The target is a cell wall protein from the fungus Drechmeria coniospora.

Target sequence: MRLSNAFVLATTASAAAVSSPALPADDILLAINQSLRLVDSRAAMLVSQVRHGAINNVGTLADSYHELIFSLRGAVRAVDDVWRPLPKDAPMRIVESLRPFQKIPASLRSALKERLDAIAERPGGCQAVDDNNRQLGLDFDRLYWEIASSSSFSAIHETVSSQQKQFETAMRELTDEFSSRCLRRAQASA

Its site is mostly helical, taking in Asp80 and a stretch from Gly137 to Arg172 that includes a serine-rich loop. The starting design is a 66-residue minibinder.

Starting sequence: DTWKEIKKVFFEYYFDFLRKNGYKFEKIIDEMRSVADKYYKAYNKGEEISVEEFYSKMKKLYDKVN

Computed backbone of the complex, before any changes:
Amino acid sequence: MRLSNAFVLATTASAAAVSSPALPADDILLAINQSLRLVDSRAAMLVSQVRHGAINNVGTLADSYHELIFSLRGAVRAVDDVWRPLPKDAPMRIVESLRPFQKIPASLRSALKERLDAIAERPGGCQAVDDNNRQLGLDFDRLYWEIASSSSFSAIHETVSSQQKQFETAMRELTDEFSSRCLRRAQASA
Amino acid sequence: DTWKEIKKVFFEYYFDFLRKNGYKFEKIIDEMRSVADKYYKAYNKGEEISVEEFYSKMKKLYDKVN
């Protein structure tokens, strides 16, 4: 096991001591929003990899799923670490950062439809993608729930819970459609 | 913190249920979330909430299938 020895060097250059507290509320909100934007970026990368990547390289596609899943877990940690009041506009900024997520299931479904035959042709390809789609659904569901259930975001609880339900429905439909069609296609190829 | 404990119980039951069953049992999934929503709202109003009561409700719903 390797321990990380990351060192933050503090430079004290001023004769007048200016105390900097822990991360201010604006920096915490920025970190959360950056985490959500990373999720959206990694989702776009996954969709592009499915649509244009080499499906016969199972490791590369799996890596794209894992990168997105890790970004979701990073976003959960960023939300879970909030322990103080945020700016009054923070709830609405979070809602706006979440809004692009609603397009992800449709984009992924479209890409998977285009590549269904290529995936089904690979031994275990359907199962691998199905497993990743189900895990992705779970990690998105958790992120939505952590935001919706945070006491810091009570003002958007209903809005985020509604977005969670919409996303969950779209992901379930994508996952069930892919699983059913991919397995039928794989059987036809055998 | 009582809400923190509620979140742990919810995570154990709800997400394990989804992992095992997917979204096949929508009424049960919706009820699990509805229960968590009620406890969240009660907590935010400053009302007393019981971790053991919440646990019993989650277990009852979970056990309907598993």
């Amino acid at each position: 096991m390797r321990l990380s020895n990351a060192f933050v060097l503090a430079t004290t250059a001023s004769a007048a001591a200016v105390s900097s507290p822990a991360l201010p509320a604006d920096d915490i909100l920025l970190a959360i929003n950056q985490s959500l934007r990373l999720v959206d970026s990694r989702a776009a990368m996954l969709v592009s990899q499915v649509r244009h990547g080499a499906i016969n390289n199972v490791g590369t596609l799996a890596d794209s799923y894992h990168e997105l899943i890790f970004s979701l877990r990073g976003a959960v940690r960023a939300v879970d670490d909030v322990w103080r009041p945020l700016p009054k506009d923070a709830p609405m900024r979070i809602v706006e950062s979440l809004r692009p997520f609603q397009k992800i299931p449709a984009s992924l479904r479209s890409a998977l439809k285009e590549r269904l035959d290529a995936i089904a042709e690979r031994p275990g390809g359907c199962q691998a993608v199905d497993d990743n789609n189900r895990q992705l659904g779970l990690d998105f569901d958790r992120l939505y729930w952590e935001i919706a259930s945070s006491s810091s975001f009570s003002a958007i609880h209903e809005t985020v819970s509604s977005q969670q339900k919409q996303f969950e429905t779209a992901m379930r439909e994508l996952t069930d459609e892919f699983s059913s069609r991919c397995l039928r296609r794989a059987q036809a190829s055998a | 913190d009582t809400w923190k404990e509620i979140k742990k119980v919810f995570f154990e039951y709800y997400f394990d249920f989804l992992r095992k069953n997917g979204y096949k049992f929508e009424k049960i999934i919706d009820e699990m979330r509805s229960v968590a929503d009620k406890y969240y709202k009660a907590y935010n109003k400053g009302e007393e909430i019981s971790v053991e009561e919440f646990y019993s409700k989650m277990k009852k719903l979970y056990d309907k299938v598993n």

All structures and binding effects here come from computation, and none has been measured in a laboratory. Each step mutates the incumbent, the best design so far, and is compared with it.

## Step 1

Q: Do binder mutations phenylalanine 15 to leucine and tyrosine 40 to asparagine together strengthen or weaken the complex?

A: They are predicted to weaken it greatly. Phe15, in the first helix, packed on target Asp141 and Arg142. Tyr40, in the second, lay against target Ser149, Ser150, Ser154 and His157 and hydrogen-bonded to the Ser150 backbone. The variant has no reliable modelled placement, and neither mutation can be blamed separately.

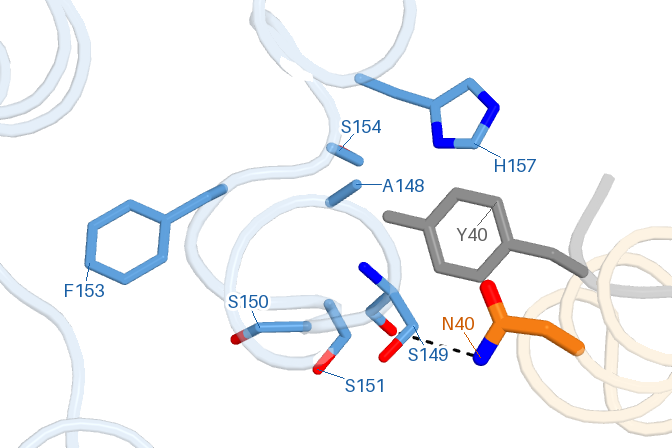
Binder tyrosine 40 (gray) to asparagine (orange), with target residues including Ser150 and His157 in blue. Throughout, dashed lines are the polar contacts of just the one model drawn; some don't hold up in repeat predictions, and the text doesn't count them.

## Step 2

Q: Should binder arginine 33 to phenylalanine go into affinity maturation?

A: No; predicted binding falls sharply. Arg33, in the second helix, formed salt bridges with target Asp141 and Glu168, though close to the positive Lys165. A neutral ring cannot pair with those acids, which may explain why no convincing complex emerges.

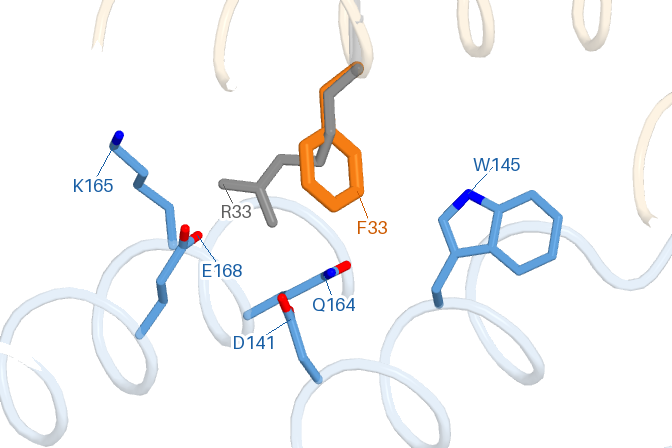
Arginine 33 to phenylalanine, overlaid on the earlier pose near target Asp141, Lys165 and Glu168.

## Step 3

Q: Estimate whether binder tyrosine 40 to histidine improves, impairs or maintains binding.

A: It likely impairs binding severely, leaving the binder's position uncertain. Histidine is aromatic but smaller and more polar than tyrosine, so it may cover the target's serine loop and His157 poorly.

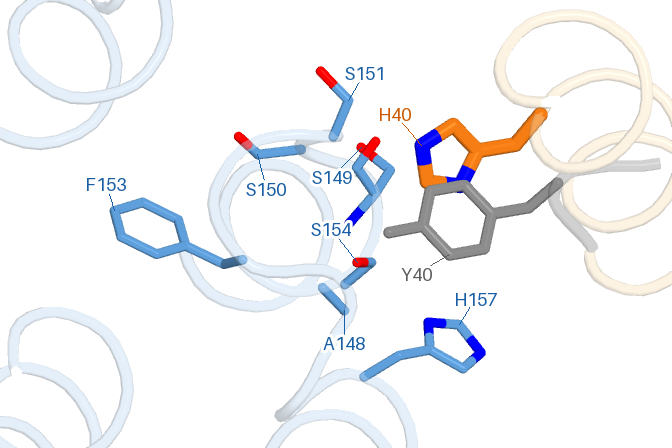
Tyrosine 40 to histidine, beside target Ser149, Ser150, Ser154 and His157.

## Step 4

Q: Where does the binder's tyrosine 40 to phenylalanine variant stand relative to the incumbent?

A: About level in predicted binding. Phe40 loses the backbone hydrogen bond but keeps the packing and also reaches target Ser151. Elsewhere, binder Arg19 stops packing on target Leu138. The ring appears to matter more than its hydroxyl. The starting design remains the incumbent.

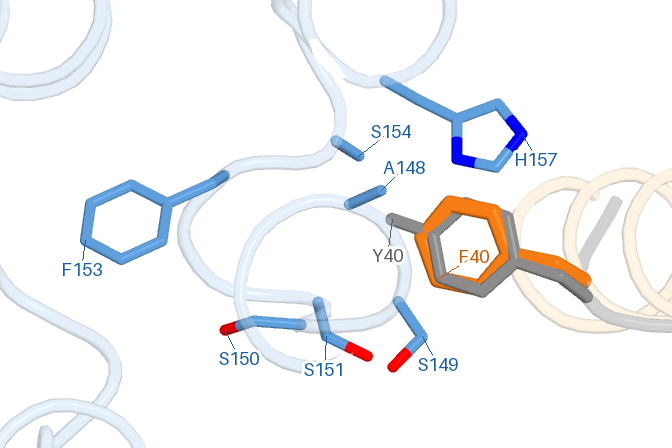
Tyrosine 40 to phenylalanine, with target Ser149, Ser150, Ser151, Ser154 and His157.

## Step 5

Q: True or false: binder arginine 19 to lysine strengthens binding.

A: False; computed binding is essentially unchanged. Arg19, in the first helix, rested on target Leu138, whereas lysine only grazes it. That contact seems to contribute little, and the mutation is not kept.

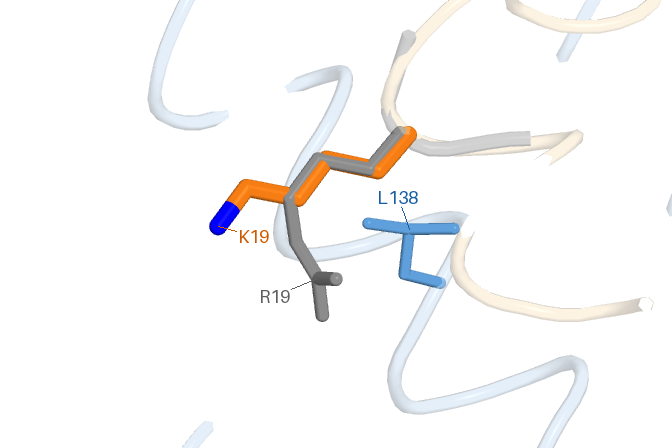
Arginine 19 to lysine, near target Leu138.

## Step 6

Q: After phenylalanine 15 to histidine, does the binder attach better than before?

A: No, it is expected to attach less well. His15 packs on target Leu138 instead of Asp141 and Arg142, and binder Tyr23 loses its hydrogen bond to Asp141. A larger, nonpolar ring probably lies better along the aliphatic part of Arg142.

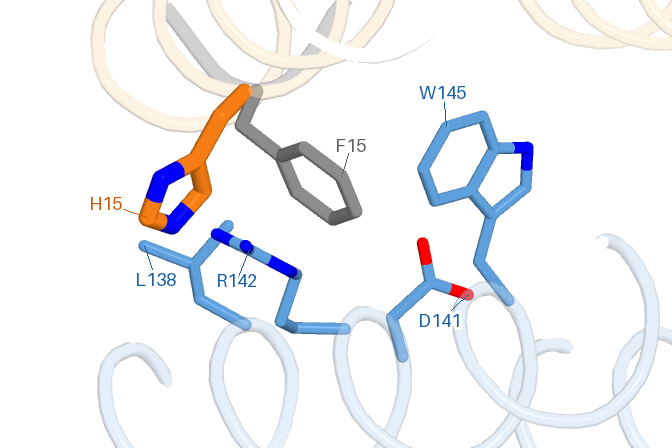
Phenylalanine 15 to histidine, among target Leu138, Asp141, Arg142 and Trp145.

## Step 7

Q: Do binder mutations tyrosine 23 to phenylalanine and tyrosine 40 to phenylalanine together strengthen or weaken the complex?

A: They strengthen it in the prediction, and both enter the incumbent. Phe23, in the loop after the first helix, gives up the hydrogen bond to target Asp141 but packs on it and Gly137, while still touching Glu168 and Arg172. Phe40 keeps its packing without the hydrogen bond. Binder Arg19 slips from target Leu138, and binder Asp30 nears the like-charged Glu168.

Because Phe40 alone made no difference, the gain probably comes from Phe23, whose ring may sit more snugly without a hydroxyl.

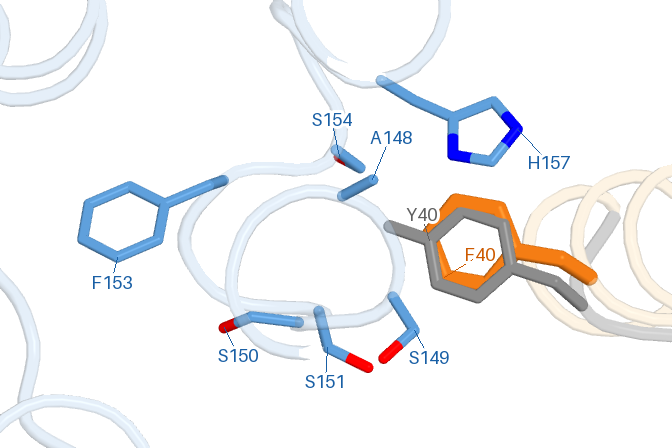
Tyrosine 40 to phenylalanine, one of the paired mutations, beside target Ser150, Ser154 and His157.

## Step 8

Q: Should binder arginine 33 to aspartate go into affinity maturation?

A: No; it is predicted to undermine binding badly, and no dependable docking arrangement is found. The incumbent's Arg33 pairs with target Glu168. Aspartate would put a negative charge near both Glu168 and Asp141, presumably replacing attraction with repulsion.

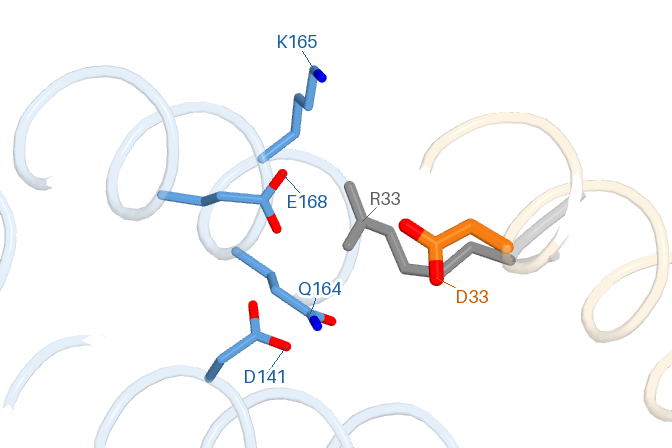
Arginine 33 to aspartate, overlaid on the earlier pose near target Asp141, Lys165 and Glu168.

## Step 9

Q: Estimate whether binder arginine 19 to glutamine improves, impairs or maintains binding.

A: It likely maintains binding. Arg19 now only brushes target Leu138, and glutamine is similarly faint against Leu138 and Gln135. Binder Arg33 regains its salt bridge to target Asp141 without evident benefit. Position 19 seems not to need a charge, and the incumbent stays.

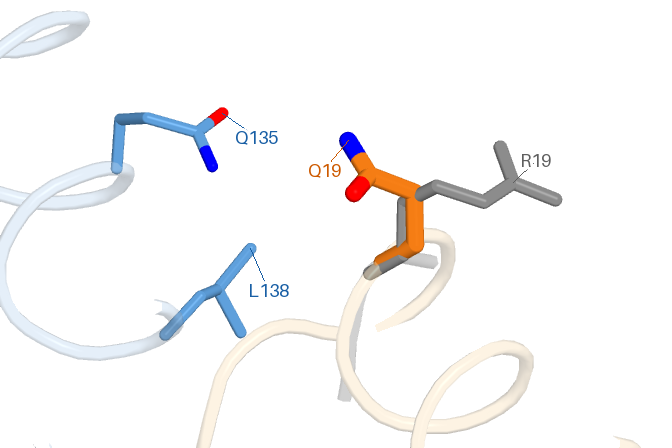
Arginine 19 to glutamine, near target Gln135 and Leu138.

## Step 10

Q: Where does the binder's arginine 33 to lysine variant stand relative to the incumbent?

A: Ahead in predicted binding, so it is carried forward. Lys33 keeps the salt bridge to target Glu168 and no longer sits close to Lys165. Binder Trp3 and Phe11 gain packing on target Trp145, and Phe11 also meets Glu146. The smaller charged group may preserve the attraction while easing repulsion.

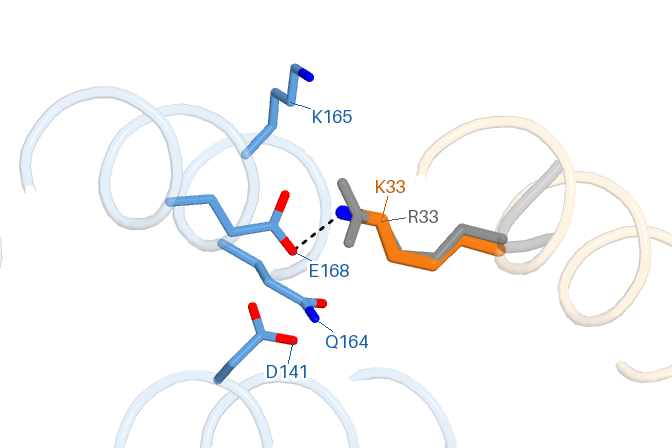
Arginine 33 to lysine, with target Asp141, Lys165 and Glu168.

## Step 11

Q: True or false: binder leucine 18 to phenylalanine strengthens binding.

A: False; modelled binding gets much weaker. Both side chains pack on target Leu138 from the first helix, and binder Lys33 even gains a salt bridge to Asp141. However, binder Tyr14 and Asn44 lose hydrogen bonds to target Glu168 and Ser151, respectively, and binder Phe23 leaves Asp141. The bulkier ring may shift how the whole binder sits.

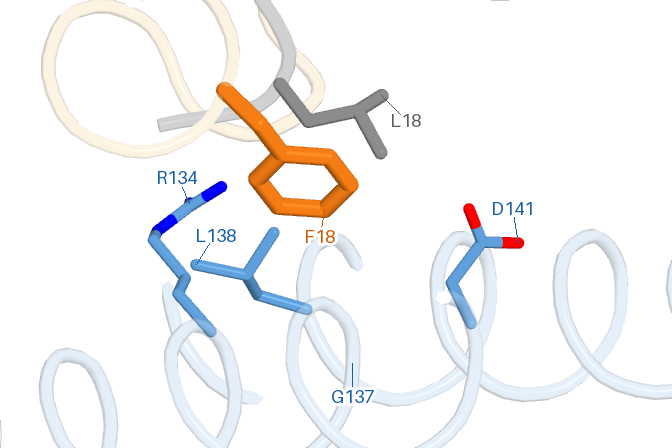
Leucine 18 to phenylalanine, beside target Gly137, Leu138 and Asp141.

## Step 12

Q: After methionine 32 to phenylalanine, does the binder attach better than before?

A: Yes, it is predicted to attach better, and Phe32 joins the incumbent. Neither residue makes lasting contact with the target from this second-helix position, although binder Leu18 now also packs on target Asp141. The contacts do not really explain the gain; firmer packing within the binder is one possibility.

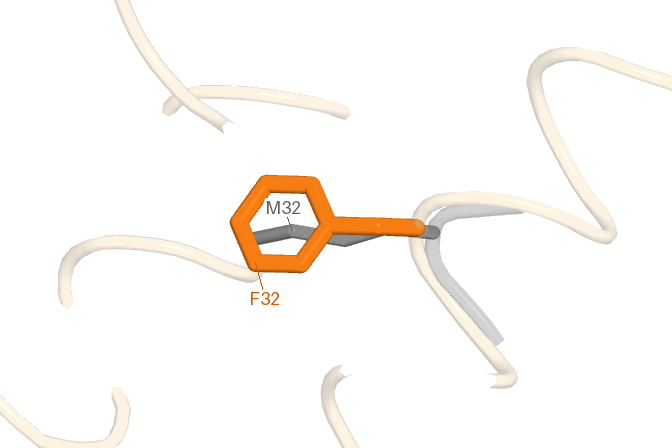
Methionine 32 to phenylalanine, with no target residue close enough to draw.

## Step 13

Q: Does binder lysine 7 to phenylalanine strengthen or weaken the complex?

A: It weakens the predicted complex drastically, leaving no trustworthy binding arrangement. Lys7, in the first helix, formed salt bridges with target Asp80 and Glu146 and lay against Trp145. Phenylalanine might pack on tryptophan, but it would leave those acids without their positive partner.

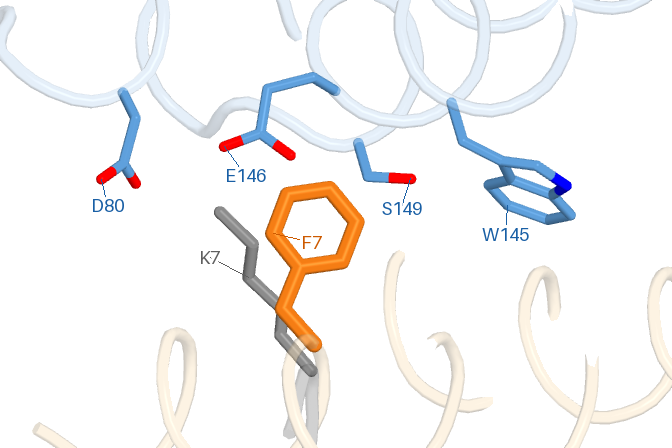
Lysine 7 to phenylalanine, near target Asp80, Trp145 and Glu146.

## Step 14

Q: Should binder phenylalanine 11 to arginine go into affinity maturation?

A: Yes; it boosts computed binding and is kept. Phe11, a helical turn from Lys7, packed on target Arg142. Arg11 takes over the salt bridges to target Asp80 and Glu146 from Lys7, while binder Phe15 loses contact with Asp141. Arginine's long reach and broad charged tip may serve these acids better, outweighing the nearby like charge of Arg142.

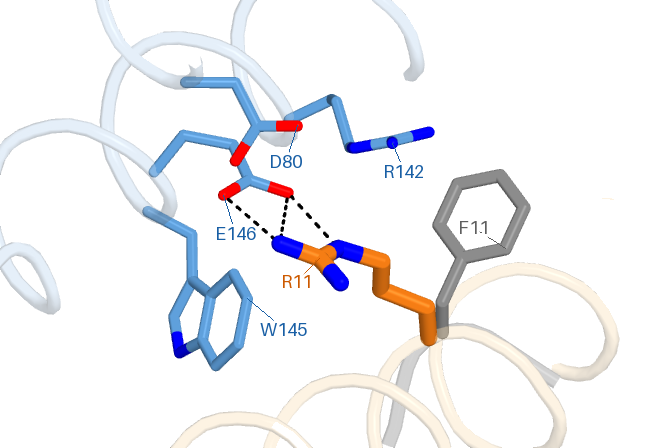
Phenylalanine 11 to arginine, among target Asp80, Arg142, Trp145 and Glu146.

## Step 15

Q: Estimate whether binder phenylalanine 40 to tyrosine improves, impairs or maintains binding.

A: It likely maintains binding. Tyr40 adds hydrogen bonds to the backbone of target Ser150 and Ser154 and keeps the packing, except on Ser151. The new bonds may merely repay the cost of taking the hydroxyl out of water. Phe40 stays.

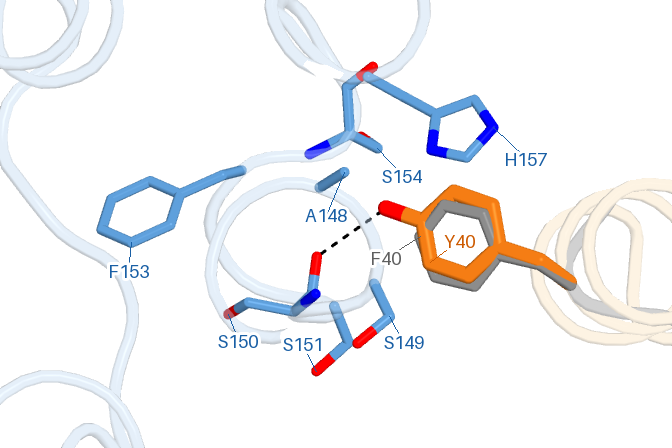
Phenylalanine 40 to tyrosine, beside target Ser150, Ser151, Ser154 and His157.

## What the predictions favor

The best design comes from step 14 and carries Arg11, Phe23, Phe32, Lys33 and Phe40. It is predicted to bind far better than the start, with a confidently modelled interface.

Final sequence: DTWKEIKKVFREYYFDFLRKNGFKFEKIIDEFKSVADKYFKAYNKGEEISVEEFYSKMKKLYDKVN

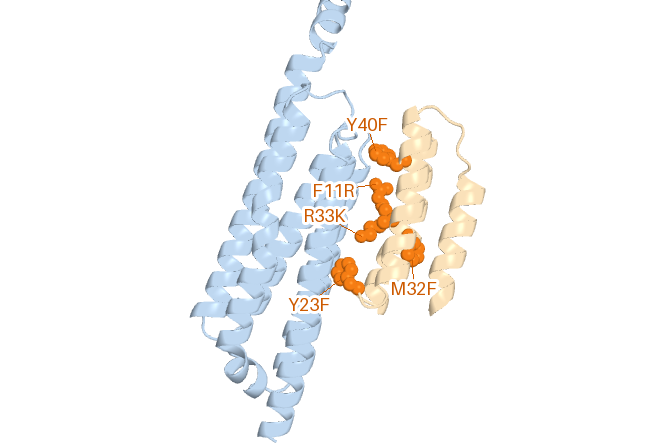
The final complex, with the target pale blue, the binder pale orange and side chains that differ from the start as orange spheres.

The predictions favor positive binder side chains facing the target's acidic patches: Arg11 for Asp80 and Glu146, with Lys7 alongside on Trp145, and Lys33 for Glu168. Between these patches they favor nonpolar packing, with binder Phe15 on target Arg142 and Trp145, Leu18 on Leu138, and probably Phe23 near Gly137. The target's serine loop and His157 accept either phenylalanine or tyrosine at binder position 40. Phe32 appears to help indirectly, and position 19 tolerates arginine, lysine or glutamine.

On the binder, the predictions argue against phenylalanine at 7, 18 or 33, aspartate at 33, and histidine at 15 or 40.